The starting design was a 77-residue helical minibinder set against the mitochondrial ribosome-recycling factor of Meliponini, the stingless bees. Nothing was tested at the bench, so all structures and effects on binding described here are a model's predictions.

Target sequence, possibly one domain of the protein: MMSQFDGAIEKYKDEMIKNLAVRTRVGAIEELPITFEDEEHNLEELVEINRKSNMVILDASAFPQIIPNIVEAMSKSHMNLNPQQDGTTIYIPVPKVTKEHREFLAKTAKQYFVKCKDLVGNIRNEHIRILKKQEGISKDLMFKAENYISAIQKQYVNEAEQLLKAKQKELLGES

Starting binder: SDYELFLEMMIEVLEHNKKKVKDPKVKKEADDLIKEIKRAKKEGEPNPKVPQELLEKFLKMAEKLQKAIEEEKKKKQ

Predicted starting complex, target first:
């Protein structure tokens, strides 16, 4: 079973991965689910995908009747894509991630760290509260036990801080 | 070491409270955890972190013993 401290760190890691990825809006376009005749398919199974620096090109010449389903799926995906159809080819401009957006994500990462640090502190406080209710512990031994639990908390906060610094470097220091 | 003292504290707390409980199922659970803690003490501190699972098992068992003590007092009225 995962400890409460481990749970706090994993929640924080999940937030960092899911919400703070630095990628284009078309990042996983190949796996976009397309529904055709009540069956679901990945986009890459239906069309040829060519990635260029500022554009993704979908060649549907082998299966042009799928194009309306593709456009509908993009609309529903909330990727905010602006596809341009030219015959059996779809051109998708790829917006670049701005410096302002990278700075916003770095600030958000700090907010996730503060939340993780507070949760870890609350877990430590609850552990100490339970410990202090116990009988049969000398004052000296109780003091040492509290310090040991606090050292555990500090290790988790330090891990979270190292993850924050690495993520902010990734977001801001792509130079 | 501080690790050994911490585990000794856990054992002392569990033994102290276990003596106050009559429920044999609860006493056996405490005994099983005490054996686990004694094995961990004999094996020495794992590098680099104390397993947090053992700390949480101890705290949970300590609360269970306290609850059992309180419930047994209520039944005597």
């Amino acid at each position: 079973m995962m400890s409460q401290f481990d749970g706090a760190i994993e929640k924080y890691k999940d937030e960092m991965i899911k919400n703070l990825a630095v990628r284009t809006r078309v990042g996983a376009i190949e796996e976009l689910p397309i529904t055709f005749e009540d069956e679901e398919h990945n986009l890459e199974e239906l069309v040829e995908i060519n990635r260029k620096s500022n554009m993704v090109i979908l060649d549907a010449s082998a299966f042009p009747q799928i194009i309306p389903n593709i456009v509908e799926a993009m609309s529903k995906s909330h990727m905010n894509l602006n596809p341009q159809q030219d015959g059996t080819t779809i051109y998708i401009p790829v917006p670049k991630v701005t410096k302002e957006h990278r700075e916003f994500l770095a600030k958000t990462a700090k907010q996730y760290f503060v939340k993780c640090k507070d949760l870890v502190g609350n877990i430590r406080n609850e552990h100490i509260r339970i410990l202090k209710k116990q009988e049969g512990i000398s004052k000296d031994l109780m003091f040492k036990a509290e310090n040991y639990i606090s050292a555990i908390q500090k290790q988790y906060v330090n891990e979270a801080e190292q993850l924050l610094k690495a993520k902010q470097k990734e977001l801001l220091g792509e130079s | 070491s501080d690790y050994e003292l911490f585990l000794e504290m856990m054992i002392e707390v569990l033994e102290h409270n276990k003596k106050k409980v009559k429920d044999p199922k609860v006493k056996k659970e405490a005994d099983d955890l005490i054996k686990e803690i004694k094995r961990a003490k004999k094996e020495g501190e794992p590098n680099p972190k104390v397993p947090q699972e053992l700390l949480e098992k101890f705290l949970k068992m300590a609360e269970k013993l306290q609850k059992a003590i309180e419930e047994e007092k209520k039944k005597k009225q």

The binder lay on the target mainly through its first and third helices. On helix 1, F6 rested against target A145, Y148 and I149, and M9 against target L131, I137 and L141. Further along, binder N17 hydrogen-bonded to target Q134, and binder K20 formed a salt bridge with target E135. On helix 3, L55 and L59 met the target around H127, while Q52, E53 and E56 reached its N-terminal residues.

## Variant 1: L5W, K20R, L59S

With L5W, K20R and L59S, the binder's predicted affinity fell sharply. No reliable pose emerged, so only the old contacts could be read. L5 had grazed target L141 and K144, K20 had paired with target E135, and L59 had covered target H127 and I130. Serine offers little surface for that job, but any of the substitutions could have contributed.

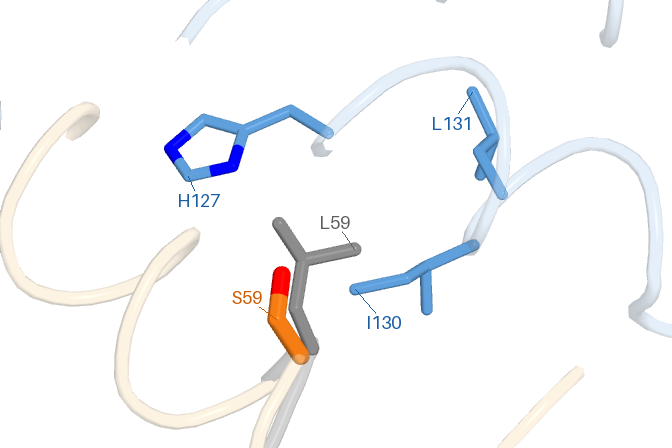
L59S near target H127, I130 and L131, with the variant laid onto the parent's pose, the old side chain gray, the new one orange and target residues blue. Here and below, any dashes link polar atoms that lie close in one sampled model; the text counts only contacts that most of the models share.

## Variant 2: Y3M, L59T, I69R

Introducing Y3M, L59T and I69R raised predicted binding. Binder M3 settled against target Y148, which the tyrosine had only brushed. T59 kept leucine's contacts with target H127 and I130 and added a hydrogen bond to the histidine, while R69 came just within reach of target E135. Threonine's methyl and hydroxyl plausibly suited this partly polar patch, though its share of the gain was not isolated. All three were carried forward as the new parent sequence.

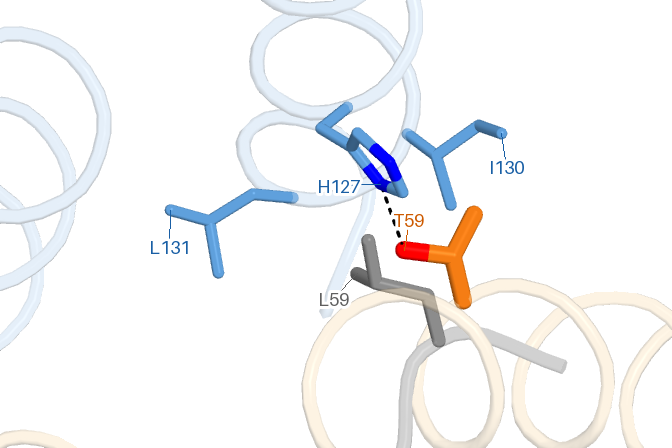
L59T beside target H127, I130 and L131.

## Variant 3: Q52A

Against the target, Q52A made for a better binder in the prediction. Glutamine had touched target I152 and Y156, whereas alanine kept only Y156, and binder E56 regained a contact with target S3. Alanine favors helices, and its small size may have let helix 3 sit more comfortably despite the lost contact. Q52A joined the parent sequence.

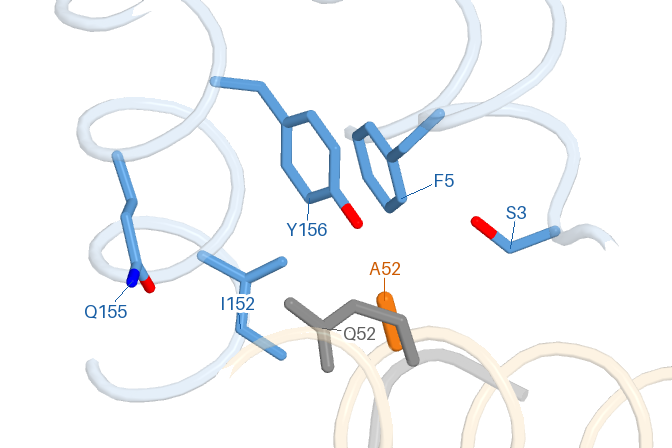
Q52A among target S3, F5, I152, Q155 and Y156.

## Variant 4: V13R, A52W, E56Y

When V13R, A52W and E56Y were introduced, the computed verdict was severe impairment. W52 reached a broad set of target residues, including F5, H127 and Y148. However, R13 traded valine's packing against target Q134 and I137 for a hydrogen bond to the E135 backbone, and Y56 lost glutamate's bond to the target Q4 backbone. Binder F6 and M9 also lost target I149 and L131, respectively, suggesting that the added bulk disturbed the existing fit.

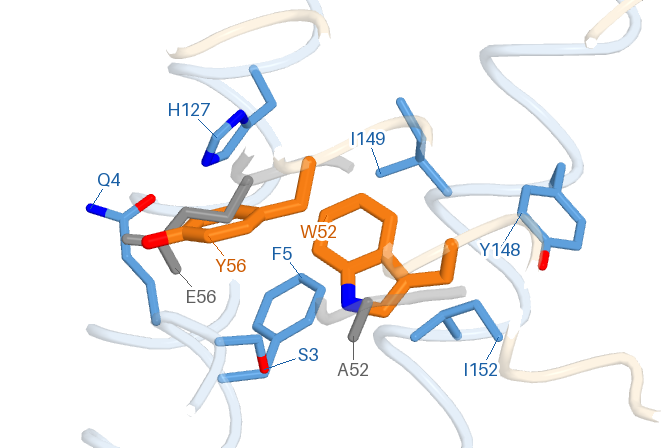
A52W and E56Y with target S3, Q4, F5, H127, Y148, I149 and I152.

## Variant 5: F6A, M9W, A52Q

With F6A, M9W and A52Q, expected affinity dropped steeply, and the model could not place the binder with confidence. F6A removed the ring that had covered target A145, Y148 and I149, while M9W put a rigid group where a flexible chain had fitted. A52Q undid the earlier gain, but glutamine had been compatible with the starting pose, so the helix 1 changes were the likelier cause.

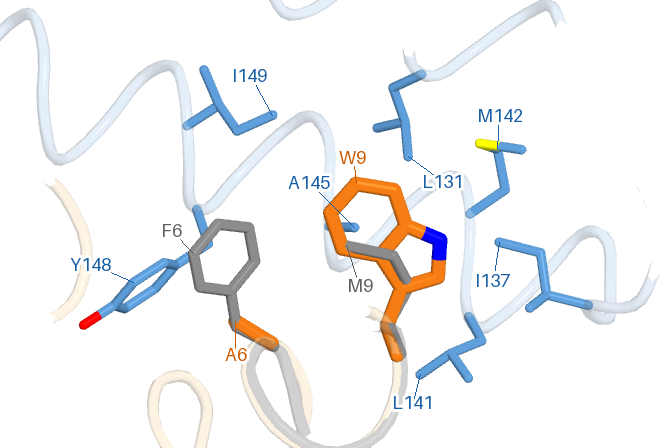
M9W and F6A, with the variant laid onto the parent's pose, near target L131, I137, L141, M142, A145, Y148 and I149.

## Variant 6: K49R

Introducing K49R left predicted binding essentially intact. Lysine had made only glancing contact with target D6 and Y156. Arginine formed salt bridges with target D6 and E159 and a hydrogen bond to Y156, yet brought no clear benefit, perhaps because such polar groups are already well served by water. The parent sequence kept lysine.

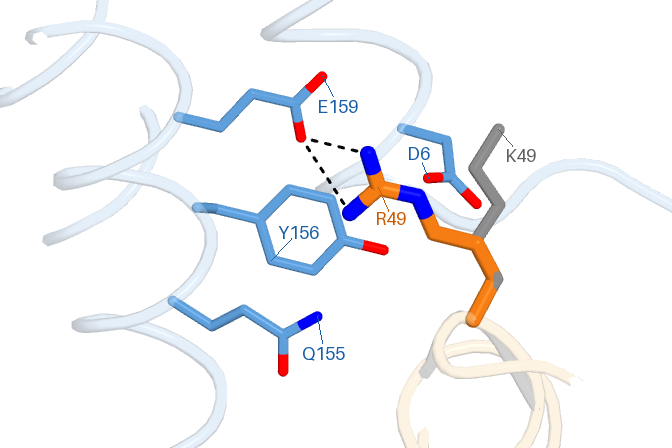
K49R with target D6, Q155, Y156 and E159.

## Variant 7: F6W, E53I

Against the target, F6W and E53I made for a worse modelled binder. W6 still met target A145 and Y148 but lost I149, and binder M9 lost target A145. I53 stayed against target M1 and removed a negative charge near target D6. The larger ring probably fitted the hydrophobic patch less well, although isoleucine's modest helix preference could also have mattered.

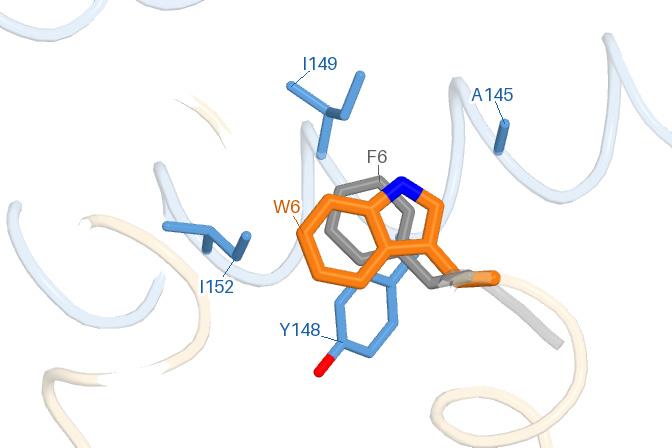
F6W against target A145, Y148, I149 and I152.

## Variant 8: E53W

When E53W was introduced alone, the predicted verdict was no real change. Tryptophan kept the contact with target M1, added M2 and removed the like-charge pairing with target D6. Apparently neither the extra surface nor the loss of that repulsion was enough, and the substitution was not kept.

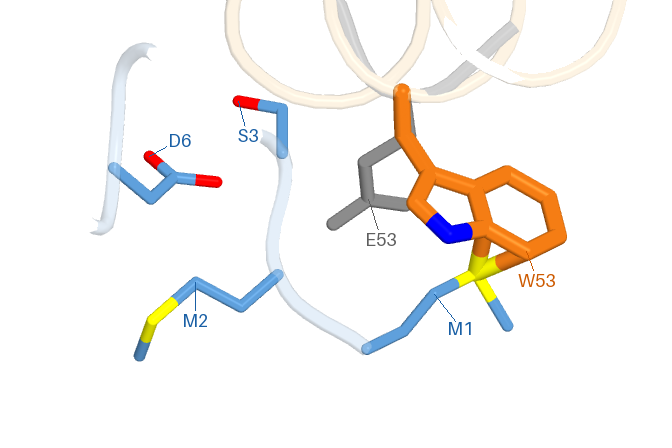
E53W near target M1, M2, S3 and D6.

## Variant 9: M9F

With M9F, computed affinity fell. Phenylalanine retained methionine's contacts with target L131, I137, L141 and A145 and added M142, but binder H16 lost target E135 and G136. The rigid ring may have shifted helix 1, where methionine could bend to fit. The parent sequence stood.

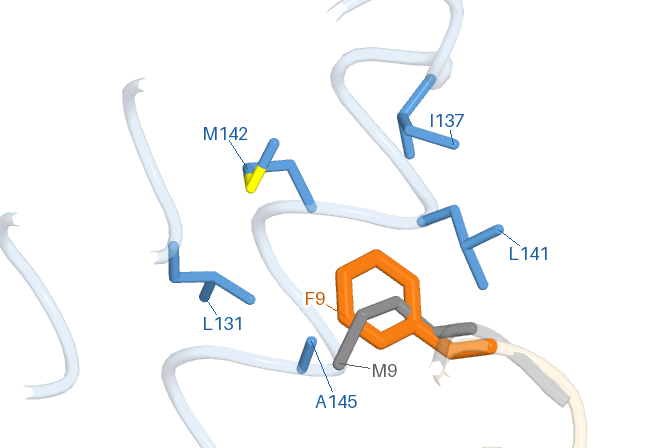
M9F among target L131, I137, L141, M142 and A145.

## Variant 10: F6L, A52E

Introducing F6L and A52E greatly lowered predicted binding, and the binder adopted a different pose. L6 left phenylalanine's site for target I130, L131 and Q134, while E52 moved from target Y156 to I137, L141 and the S138 backbone. A smaller anchor at position 6, a charge at the close-fitting position 52, or both may have undermined the original arrangement.

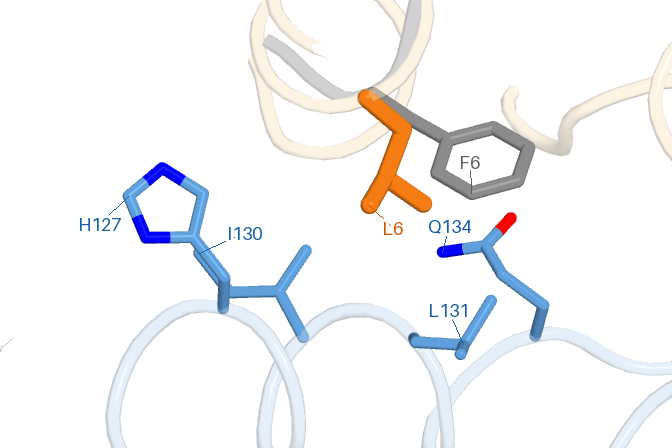
F6L with target H127, I130, L131 and Q134, the old binder laid onto the new pose.

## Variant 11: E53D

Against the target, E53D made for a practically unchanged binder in the model. The shorter side chain exchanged contact with target M1 for a hydrogen bond to the target S3 backbone, and its negative charge remained near target D6. The trade appeared even, and glutamate stayed.

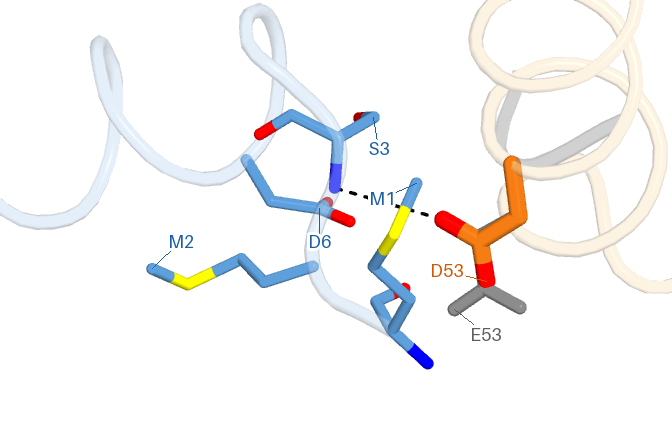
E53D near target M1, M2, S3 and D6.

## Variant 12: P51H, L55H

When P51H and L55H were introduced, the predicted verdict was heavy impairment, with no dependable pose. P51 had rested on target Y148, and L55 between target H127 and I149. Polar rings probably suited these nonpolar contacts poorly, and the binder also lost a proline well placed at the start of helix 3.

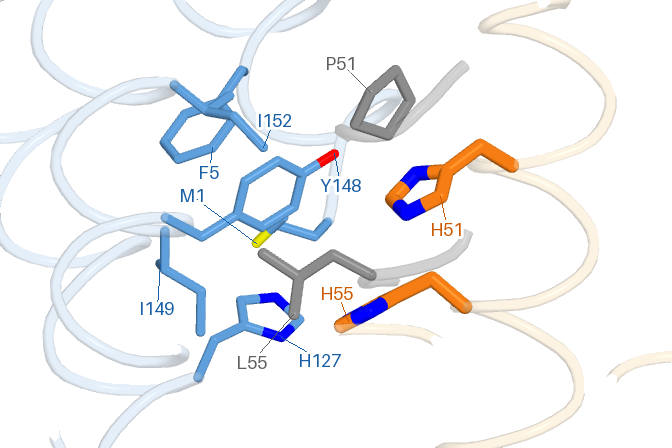
L55H and P51H with target M1, F5, H127, Y148, I149 and I152.

## Variant 13: E63R

With E63R, expected affinity stayed about where it was. Arginine kept the contact with target I130 and turned an unfavorable approach to target E126 into a salt bridge, but it now lay near target R129. One repulsion seemed to have replaced another, and the parent sequence was retained.

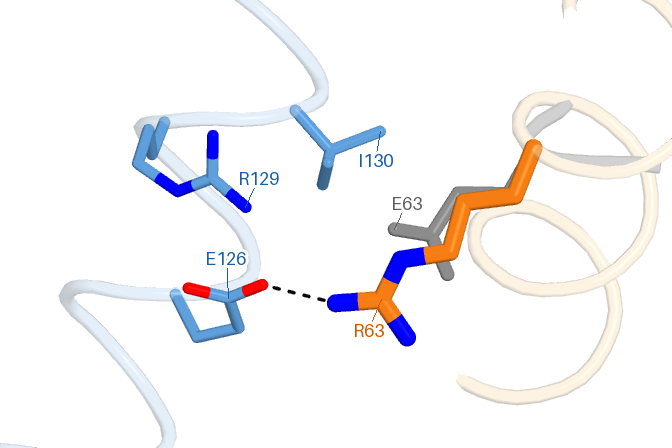
E63R beside target E126, R129 and I130.

## Variant 14: V13Y, E63Q

Introducing V13Y and E63Q lowered modelled binding. Q63 kept target I130 while shedding its charge. Y13 left target Q134 and reached G136, L141 and the E135 backbone, while binder M9 lost target L131 and I137 and binder F6 lost target I149. As in variant 4, a large residue at position 13 accompanied loosened hydrophobic packing, which pointed toward the tyrosine without proving it responsible.

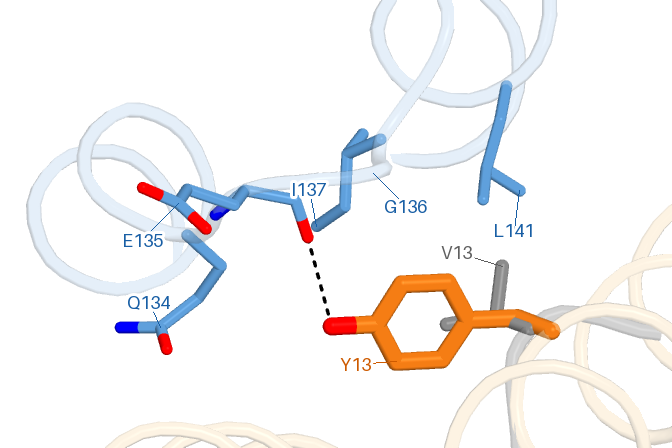
V13Y with target Q134, E135, G136, I137 and L141, the old binder laid onto the new pose.

## Variant 15: D2W, K49M, P51W

Against the target, D2W, K49M and P51W made for a far worse predicted binder, whose placement was uncertain. Binder D2 and P51 had both touched target Y148, so two tryptophans may have crowded that ring. K49M also removed a positive charge near target D6. The effects could not be separated.

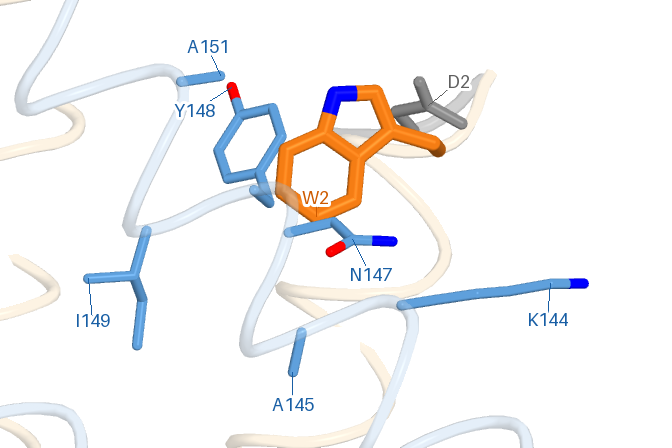
D2W, with the variant laid onto the parent's pose, near target K144, A145, N147, Y148, I149 and A151.

## Variant 16: E53Y, L55I, E63Y

When E53Y, L55I and E63Y were introduced, the computed verdict was a large impairment. Y53 still touched target M1, but I55 lost target I149, keeping only H127, and Y63 made no lasting contact. Binder N17 also lost its hydrogen bond to target Q134. Since position 53 had tolerated an aromatic ring, isoleucine's different branching or the loss of target I130 at position 63 seemed likelier causes.

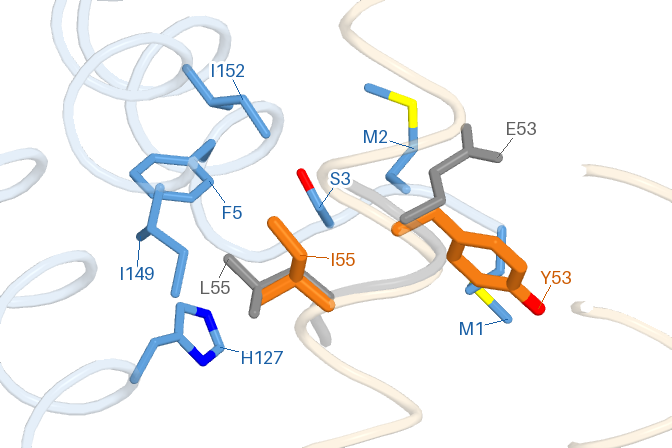
L55I and E53Y with target M1, M2, S3, F5, H127, I149 and I152.

## Variant 17: E8Q, E53R

With E8Q and E53R, predicted affinity rose. R53 kept target M1 and formed a salt bridge with target D6, where glutamate had placed a like charge. Binder K49 gained target Y156 and E159, though binder R69 lost a salt bridge to target E135. Position 8 made no stable contact before or after, so the new charge pair was the likelier explanation, although E8Q was never tested alone. Both entered the parent sequence.

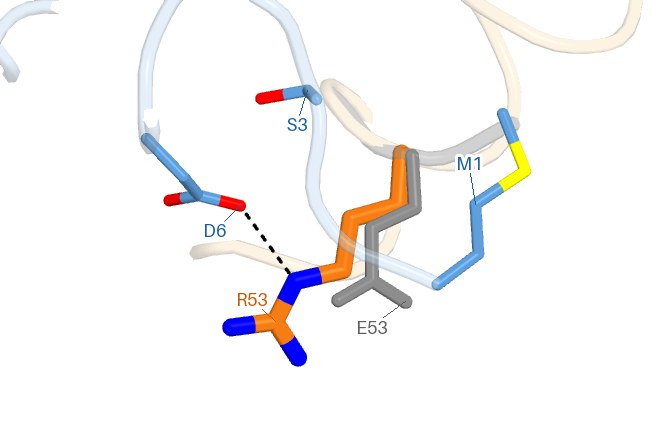
E53R with target M1, S3 and D6.

## Variant 18: M3P, M9F

Introducing M3P and M9F sharply lowered predicted binding. P3 still touched target Y148, and F9 kept methionine's partners, but binder D2, F6 and H16 lost target Y148, I152 and E135, respectively. M9F had already been unfavorable alone, and proline may have further altered the start of helix 1. Neither was kept.

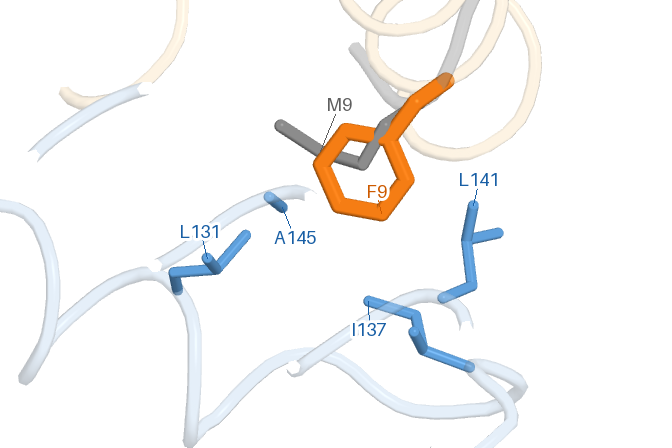
M9F among target L131, I137, L141 and A145.

## What the predictions favored

The best design was variant 17, carrying Y3M, E8Q, Q52A, E53R, L59T and I69R. It was predicted to bind far better than the starting design, with a confidently modelled interface.

Its sequence: SDMELFLQMMIEVLEHNKKKVKDPKVKKEADDLIKEIKRAKKEGEPNPKVPARLLEKFTKMAEKLQKAREEEKKKKQ

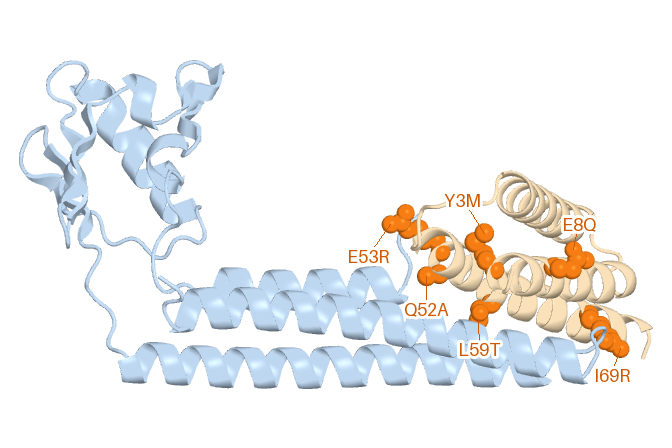
The whole final complex, with the target pale blue, the binder pale orange and side chains that differ from the start shown as orange spheres.

The predictions favored closely fitted nonpolar side chains at the center: binder F6 against target A145, Y148, I149 and I152, flexible M9 against target L131, I137 and L141, compact V13 beside target I137, and L55 between target H127 and I149. Binder M3 and P51 flanked target Y148, and small A52 sat against target Y156. Only positions 9 and 52 among these were tested singly.

Around that center, the favored design used matched polar partners: binder T59 with target H127, N17 with target Q134, K20 with target E135, E56 with the target Q4 backbone, and positive K49 and R53 with target D6. Positions 49, 53 and 63 tolerated some substitution. The changes to avoid, by these predictions, were resizing F6, adding bulk at positions 9, 13, 51 or 52, and replacing L55, even when the new side chain touched more of the target.